Side-chain changes in a minibinder against a HEPN domain-containing protein

The target was a HEPN domain-containing protein from Pseudomonadota, or possibly one domain of it: MTTAVDYIASARRHLNDAYILLQSEAKANSGQLFGFCVECGIKAVLVASGVPTDSDGGIPGKHKFRRHMPTLSNHISAFGELIPDGVLARRYFAQLPGLDKLSSWSVEHRYYRETAIPLANLPEWEQAAREVIQMLDQVEADGIFL

The starting design was a 65-residue minibinder: SSEEVRLLRQKLAFLERKSRASARELAAAERAGESPEHLERIRDIRRLRASEMRGIRAALRRLTS

Predicted starting complex, target first:
Amino acid sequence: MTTAVDYIASARRHLNDAYILLQSEAKANSGQLFGFCVECGIKAVLVASGVPTDSDGGIPGKHKFRRHMPTLSNHISAFGELIPDGVLARRYFAQLPGLDKLSSWSVEHRYYRETAIPLANLPEWEQAAREVIQMLDQVEADGIFL
Amino acid sequence: SSEEVRLLRQKLAFLERKSRASARELAAAERAGESPEHLERIRDIRRLRASEMRGIRAALRRLTS
């Protein structure tokens, strides 16, 4: 069964497209996609760890983990008991110092003039996205997604 | 609380399902002669879940006694 939401595929697409934009000096939108890459990768692990999904494959709208970064990482810390396989999820998330690196990132940057976006942090957002993809590669190699 | 007990029971049921699935995965990987590194990753994950399930069972005993 194929669902509209696919957090793994979305994370990988966002990283690839972020680099295309970066090569073209479109730094503001590149930064947005690095953050969405991180968010999708974290949600992929949450779902694999037993967090429920709706019929579209996404975490339901009322769920504490249906949030954008950085709120999502705060909620993982605050509501860890909602993760059925929480010890396993935390083991994977420990590979991501990038959760702290996205404290300056916001989905609201999509509305901002470029000079209001803290693009000095773009390298940190890029590094967090790379770490998430490396984590997803390990989760896949461990057979968790199957 | 009764919500806490309900949540712990849901966690335990999910972990028990995943543990049974991973036991089958390990047996299949052993029969297929998969690499020692791959087998050890499966075993490590199984140990991690077993430890978590023990903690949940202990918590349930305390909360429902």
């Amino acid at each position: 069964m194929t669902t509209a939401v696919d957090y793994i595929a979305s994370a990988r697409r966002h990283l690839n497209d972020a680099y295309i934009l970066l090569q073209s000096e479109a730094k503001a939108n590149s930064g947005q996609l690095f953050g969405f890459c991180v968010e999708c990768g974290i949600k992929a692990v949450l779902v694999a760890s037993g967090v429920p999904t709706d019929s579209d494959g996404g975490i339901p709208g009322k769920h504490k983990f249906r949030r954008h970064m950085p709120t999502l990482s705060n909620h993982i810390s605050a509501f860890g008991e909602l993760i059925p396989d929480g010890v396993l999820a935390r083991r994977y998330f420990a590979q991501l110092p990038g959760l702290d690196k996205l404290s300056s990132w916001s989905v609201e940057h999509r509305y901002y003039r470029e000079t209001a976006i803290p693009l000095a942090n773009l390298p940190e957002w890029e590094q967090a996205a790379r770490e998430v993809i490396q984590m997803l590669d390990q989760v896949e190699a461990d057979g968790i997604f199957l | 609380s009764s919500e806490e007990v309900r949540l712990l029971r849901q966690k335990l049921a999910f972990l028990e399902r995943k543990s049974r699935a991973s036991a089958r995965e390990l047996a299949a990987a052993e029969r297929a002669g998969e690499s020692p590194e791959h087998l050890e990753r499966i075993r490590d994950i199984r140990r991690l879940r077993a430890s978590e399930m023990r903690g949940i069972r202990a918590a349930l005993r305390r909360l429902t006694s």

The site on the target combined helical residues (A48, S49, V87, L88, R91, Y92, Q138 and E140 to D142) with loop residues (G50, P84, D85 and G143 to L146). The binder's first helix lay against target S49, G50, E81, P84 and D85, while its second crossed the hydrophobic V87 and L88 and reached the charged D85, R91 and D142. All structures and binding outcomes here came from computation rather than measurement. Each mutant was made from the running best binder, initially the starting design, and compared with it.

The first mutant, R41K+E52L, altered the second helix, where R41 formed a salt bridge with target D142, and E52 rested on target V87 near the like-charged D85. It came out far behind in the prediction, with no reliable placement on the target. Lysine may have been a poorer partner for the acid, but either change could have been responsible.

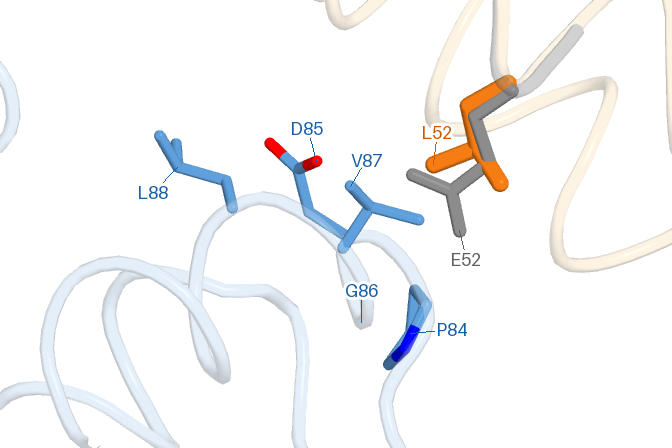
E52L laid onto the earlier design's pose, with the old side chain gray, the new one orange and target residues, including D85 and V87, blue. The close-ups each come from a single predicted structure, whose polar contacts are dashed; the text follows the consensus of the predictions, so the two can differ.

In L7R+H38I, the first helix gave up a leucine that lay against target E81, and the second a histidine that grazed target A141. By the model, this mutant was much less likely to bind. Its position was too uncertain to show which change mattered.

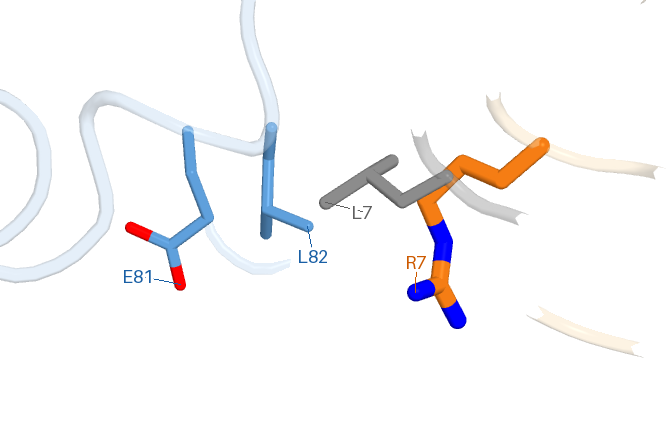
L7R beside target E81 and L82.

H38Q changed only that histidine at the edge of target A141. It came out ahead in the prediction and became the running best. Glutamine made the same glancing contact, so the contacts did not explain the gain.

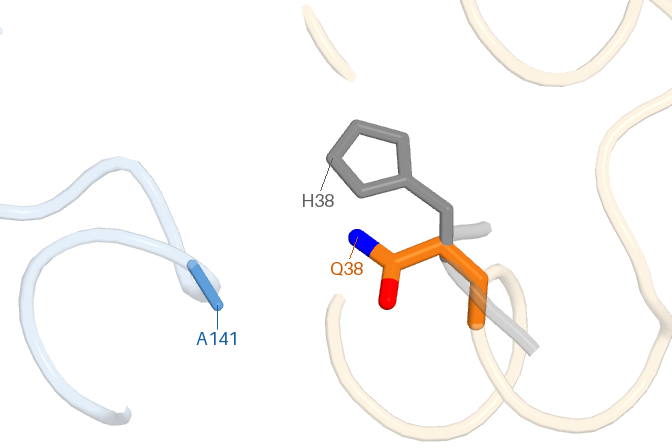
H38Q beside target A141.

F14Y added a hydroxyl to a first-helix ring nestled against target S49, G50, P84 and D85. The prediction put it behind. Tyrosine made hydrogen bonds to the backbone of target A48 and G50 but lost contact with D85. The new bonds perhaps failed to repay the cost of shifting the ring or stripping water from the hydroxyl.

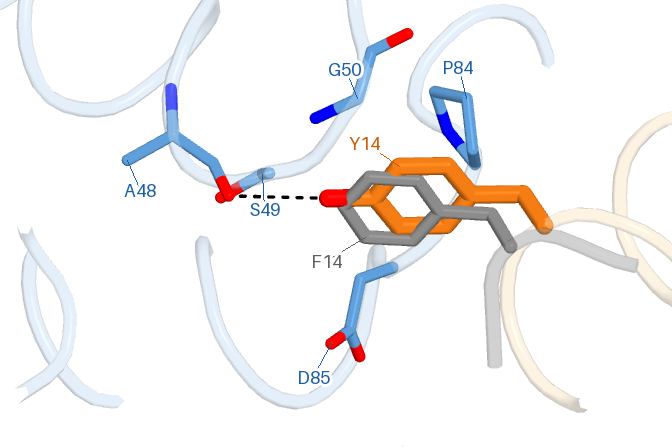
F14Y among target A48, S49, G50, P84 and D85.

K11R+A58R replaced a first-helix lysine that touched target E81 and P84 and hydrogen-bonded to the E81 backbone, along with a second-helix alanine that had no consistent target contact. Binding became far less likely, by the model, and no dependable arrangement emerged to explain why.

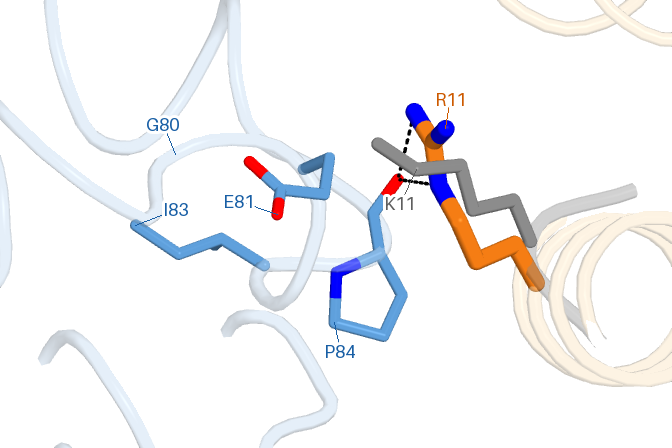
K11R near target G80, E81, I83 and P84.

D44A+E52L removed two acids from the second helix: D44, which paired with target R91, and E52, which lay on target V87. This mutant fell far behind in the prediction and could not be placed with confidence. Losing the salt bridge was a plausible cost, though not separable from the other change.

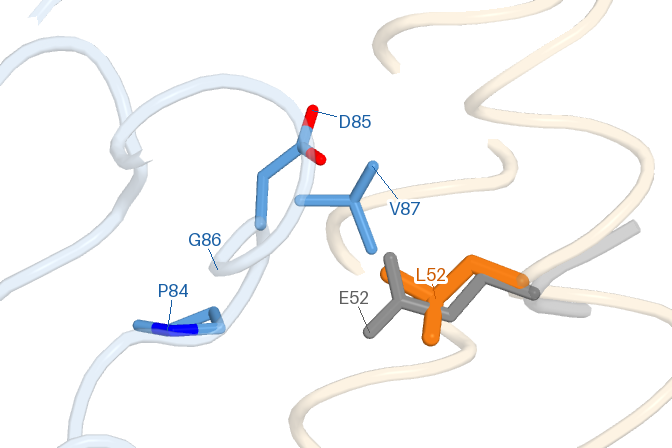
E52L near target P84, D85 and V87.

K11R was then made alone, at the lysine touching target E81 and P84. It was less likely to bind, by the model. Arginine kept the P84 contact but lost E81, including the backbone hydrogen bond, which may have outweighed new packing between binder R49 and target D85. The milder setback suggested that A58R had added harm in the earlier pair.

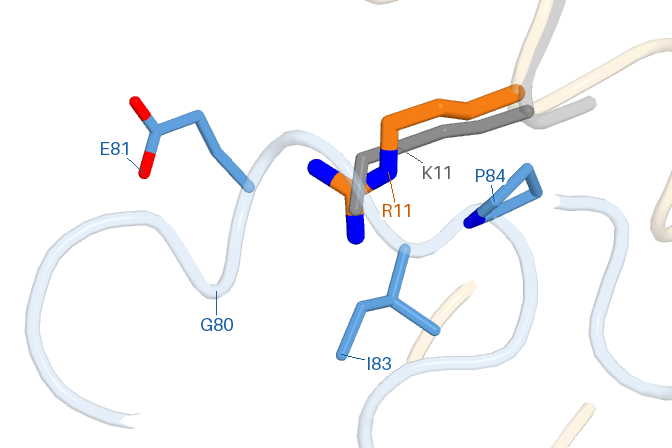
K11R beside target E81 and P84.

E52L by itself replaced the glutamate that sat on target V87 close to D85. The prediction placed it far behind, without a trustworthy pose. Removing a like charge beside a hydrophobic residue looks attractive, yet this change alone could account for the poor showing of both pairs containing it. The contacts gave no clear reason, although the glutamate may have helped to position nearby binder arginines.

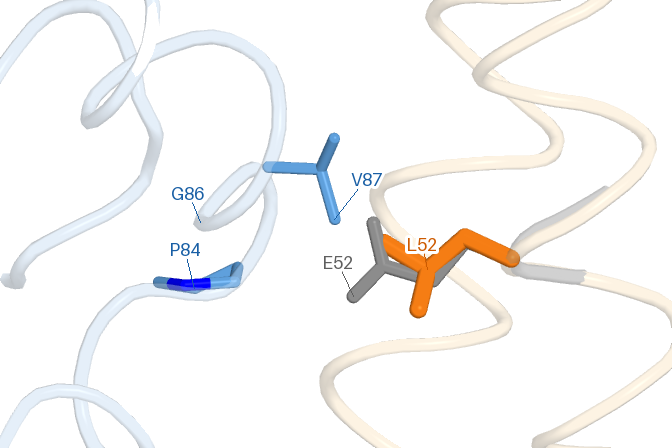
E52L laid onto the earlier design's pose, near target P84, G86 and V87.

L7E+R49M replaced the leucine against target E81 and the second-helix arginine that formed a salt bridge with target D85. The model judged it much less likely to bind and left its position unresolved. Setting one acid beside another and removing a charge pair could each have contributed.

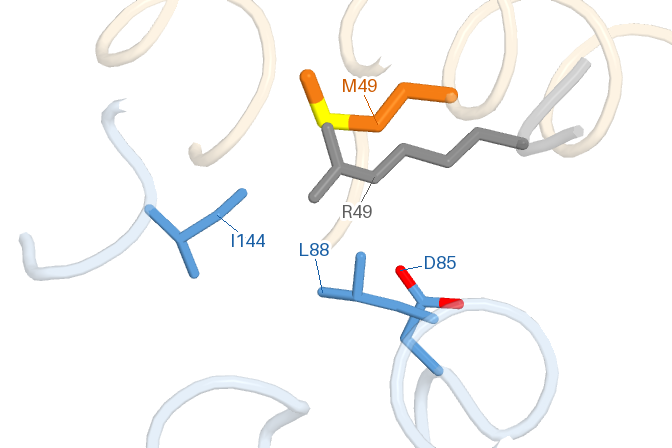
R49M near target D85, L88 and I144.

E25K reversed the charge of a first-helix residue that only brushed target D142 and G143. It came out far ahead in the prediction and joined H38Q in the running best. The lysine lay against target D142, G143 and L146 and hydrogen-bonded to the A141 backbone. Elsewhere, binder K18 gained a hydrogen bond to the backbone of target I144, binder Q38 engaged target Q138 and A141, and binder L7 left target E81. A positive charge probably suited the acidic surroundings of target D142 and let this region draw closer.

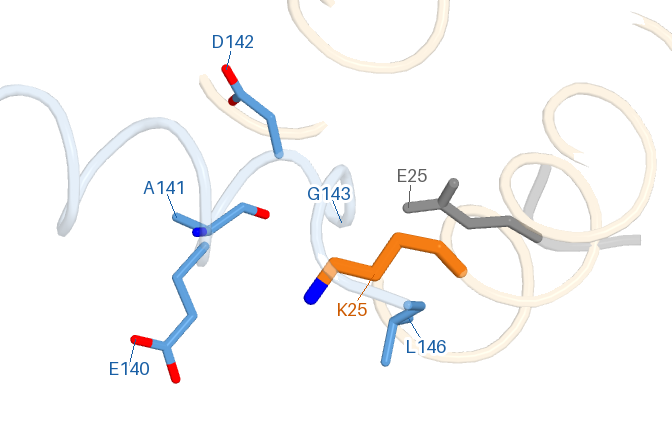
E25K beside target A141, D142, G143 and L146.

F14I+I45S changed the ring against target S49, G50, P84 and D85 together with a second-helix isoleucine touching target L88, D142 and I144. The pair landed far behind in the prediction, with no convincing placement. Shrinking both side chains probably took hydrophobic packing from both helices at once.

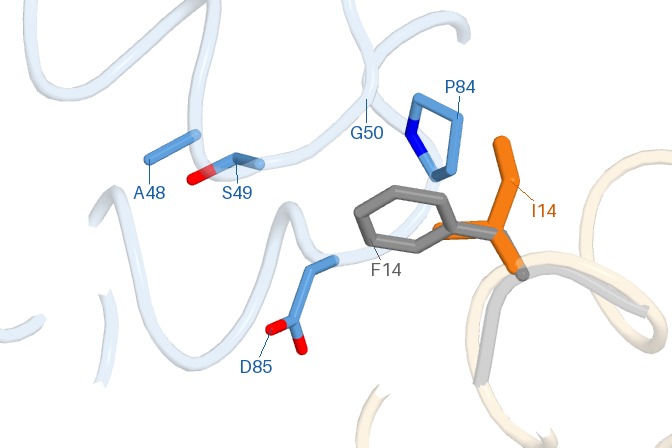
F14I laid onto the earlier design's pose, near target S49, G50, P84 and D85.

R41M put an uncharged side chain in place of the arginine that leaned on target Q138 and paired with D142. By the model, it was far less likely to bind, and its pose was uncertain. Methionine offers length but no salt bridge, so the charged tip was probably what mattered.

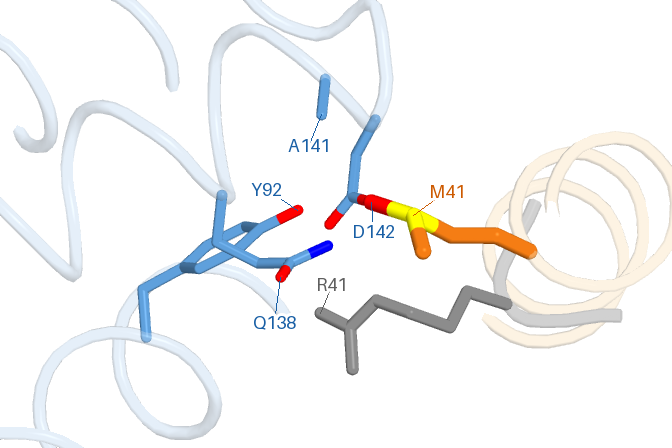
R41M near target Y92, Q138, A141 and D142.

L15K+L48V replaced a first-helix leucine against target D85 and a second-helix leucine against target V87 and L88. The mutant came out ahead in the prediction, and both changes entered the running best. K15 formed a salt bridge with target D85 and a hydrogen bond to the P84 backbone, while V48 kept the leucine's partners. Giving the acid a positive neighbor was a plausible source of the gain, but neither change was tested alone.

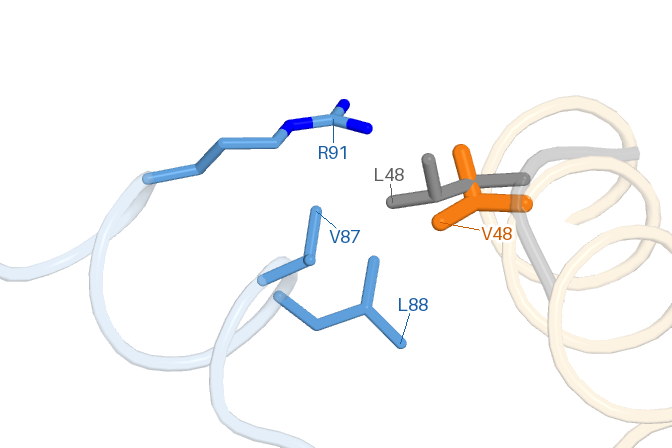
L48V beside target V87, L88 and R91.

F14V+D44N exchanged the ring beside target G50 and P84 for a small branched side chain, and neutralized the acid paired with target R91. It trailed far behind in the prediction and had no reliable pose. Lost packing, the lost salt bridge or both could have been the cause.

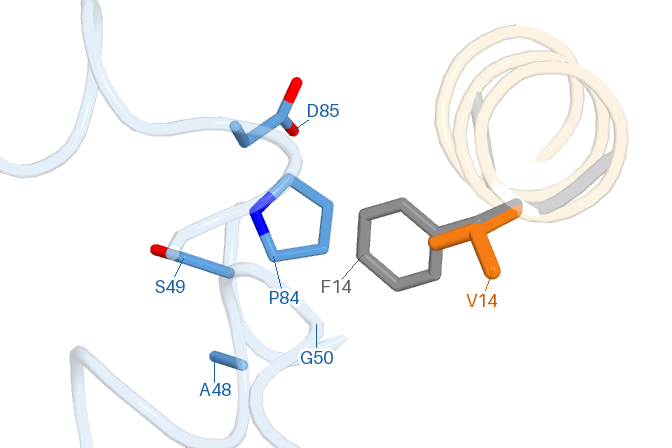
F14V laid onto the earlier design's pose, near target S49, G50, P84 and D85.

F14I on its own replaced the ring spanning target S49, G50, P84 and D85. The model rated it less likely to bind. Isoleucine reached only P84, and binder K18 lost its hydrogen bonds to the backbone of target I144 and L146. The broad ring therefore seemed to help seat its neighbors as well.

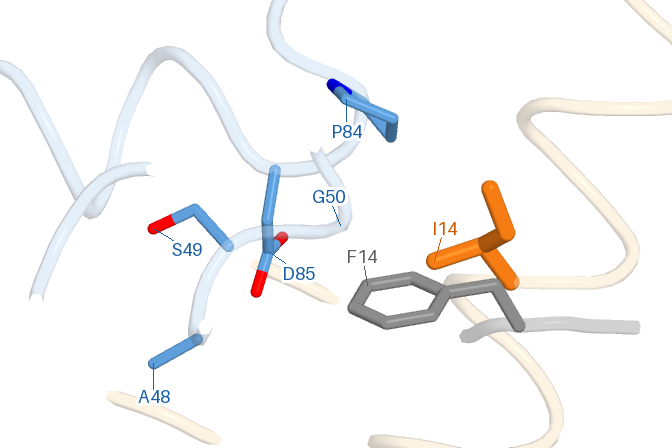
F14I among target A48, S49, G50, P84 and D85.

K15R kept the charge of the lysine that paired with target D85 and hydrogen-bonded to the P84 backbone. It came out far behind in the prediction. Arginine made both of the same interactions, leaving the large drop unexplained by the contacts.

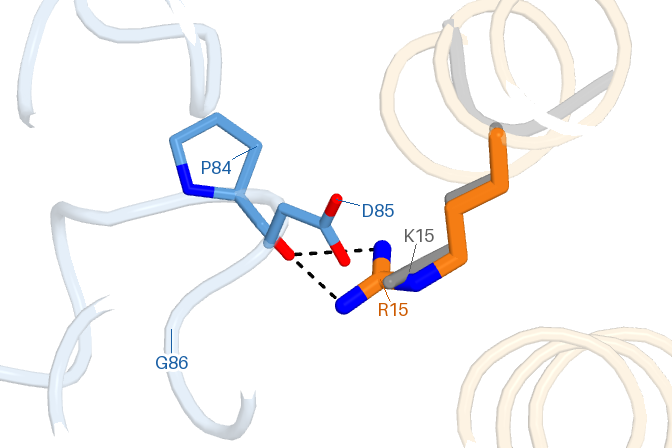
K15R beside target P84, D85 and G86.

K18L+I42K replaced a first-helix lysine hydrogen-bonded to the backbone of target A48, I144 and L146, and a second-helix isoleucine resting on target D142. This mutant was less likely to bind, by the model. L18 merely touched target D85, while K42 kept the D142 contact and bonded to the A141 backbone. Binder K25 traded its packing against target D142 and L146 for backbone bonds to G143 and F145. The lost K18 bonds may have outweighed these gains, though the two changes were not separated.

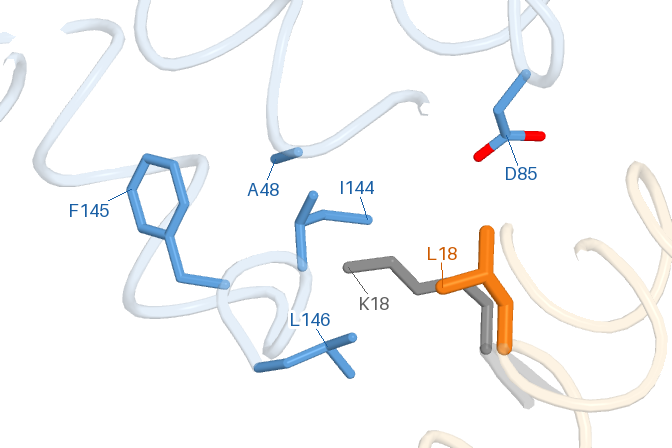
K18L among target A48, D85, I144 and L146.

K11Q removed the charge from a lysine that by now touched only target P84. It came out about level in the prediction and was not carried forward. Glutamine only skimmed P84, suggesting that the lysine contributed little once its bond to target E81 was gone.

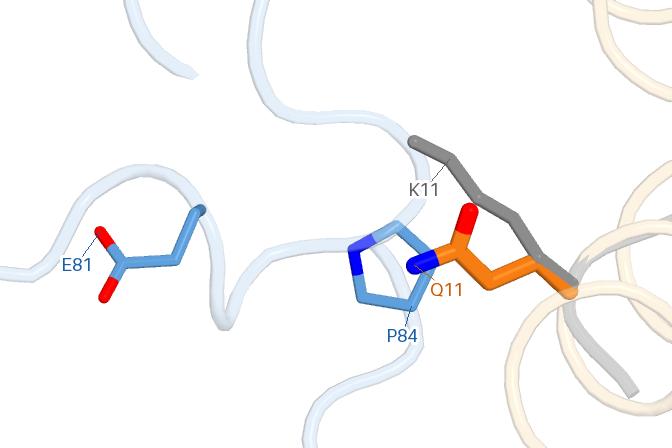
K11Q near target E81 and P84.

K11Q+F14H repeated that change beside target P84 and put histidine in place of the phenylalanine against target S49, G50, P84 and D85. The prediction left it behind the running best. Q11 again made only slight contact, while H14 kept target S49 and G50, hydrogen-bonded to D85 and lost P84. Since K11Q alone had made little difference, the smaller, more polar ring was the likely cause.

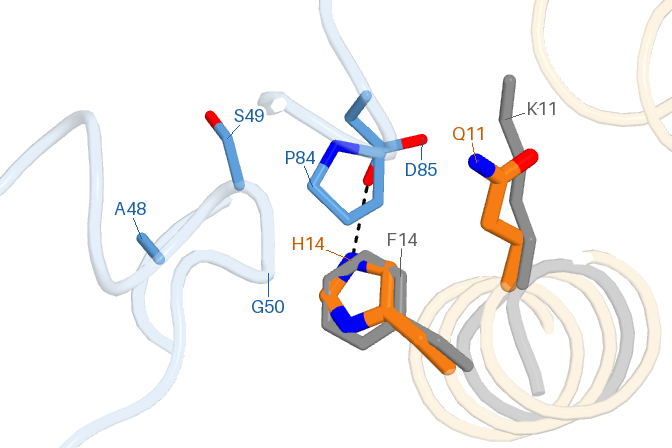
F14H+K11Q near target S49, G50, P84 and D85.

The best design overall carried L15K+E25K+H38Q+L48V and came out far ahead of the start in the prediction, with a confidently modelled interface: SSEEVRLLRQKLAFKERKSRASARKLAAAERAGESPEQLERIRDIRRVRASEMRGIRAALRRLTS

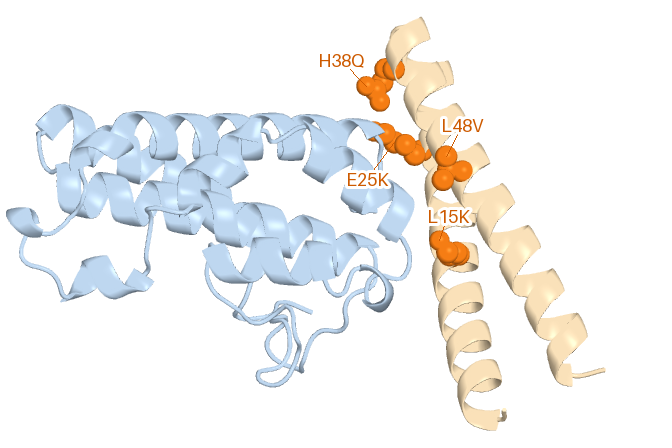
The final complex, with the target pale blue, the binder pale orange and side chains that differ from the start as orange spheres.

Against this target, the predictions favored positive side chains facing the acids and exposed backbone of the site. That meant lysine at binder position 25 and arginine at 41 near target D142. Evidence from paired changes also pointed to lysine at 15 for target D85 and lysine at 18 for the backbone of target A48, I144 and L146. Phenylalanine was preferred at binder position 14, against target S49, G50, P84 and D85, as were glutamine at 38 and, despite the nearby like charge, glutamate at 52. The best design also covered target V87 and L88 with binder V48 and I45, paired binder D44 with target R91 and paired binder R49 with target D85, although none of those positions was tested alone.

The predictions argued against tyrosine, isoleucine or histidine at binder position 14, even where a hydrogen bond was gained, and against hydrophobic replacements for R41 or E52. They also disfavored treating arginine as interchangeable with lysine at binder positions 11 and 15, although position 11 tolerated glutamine in the best design.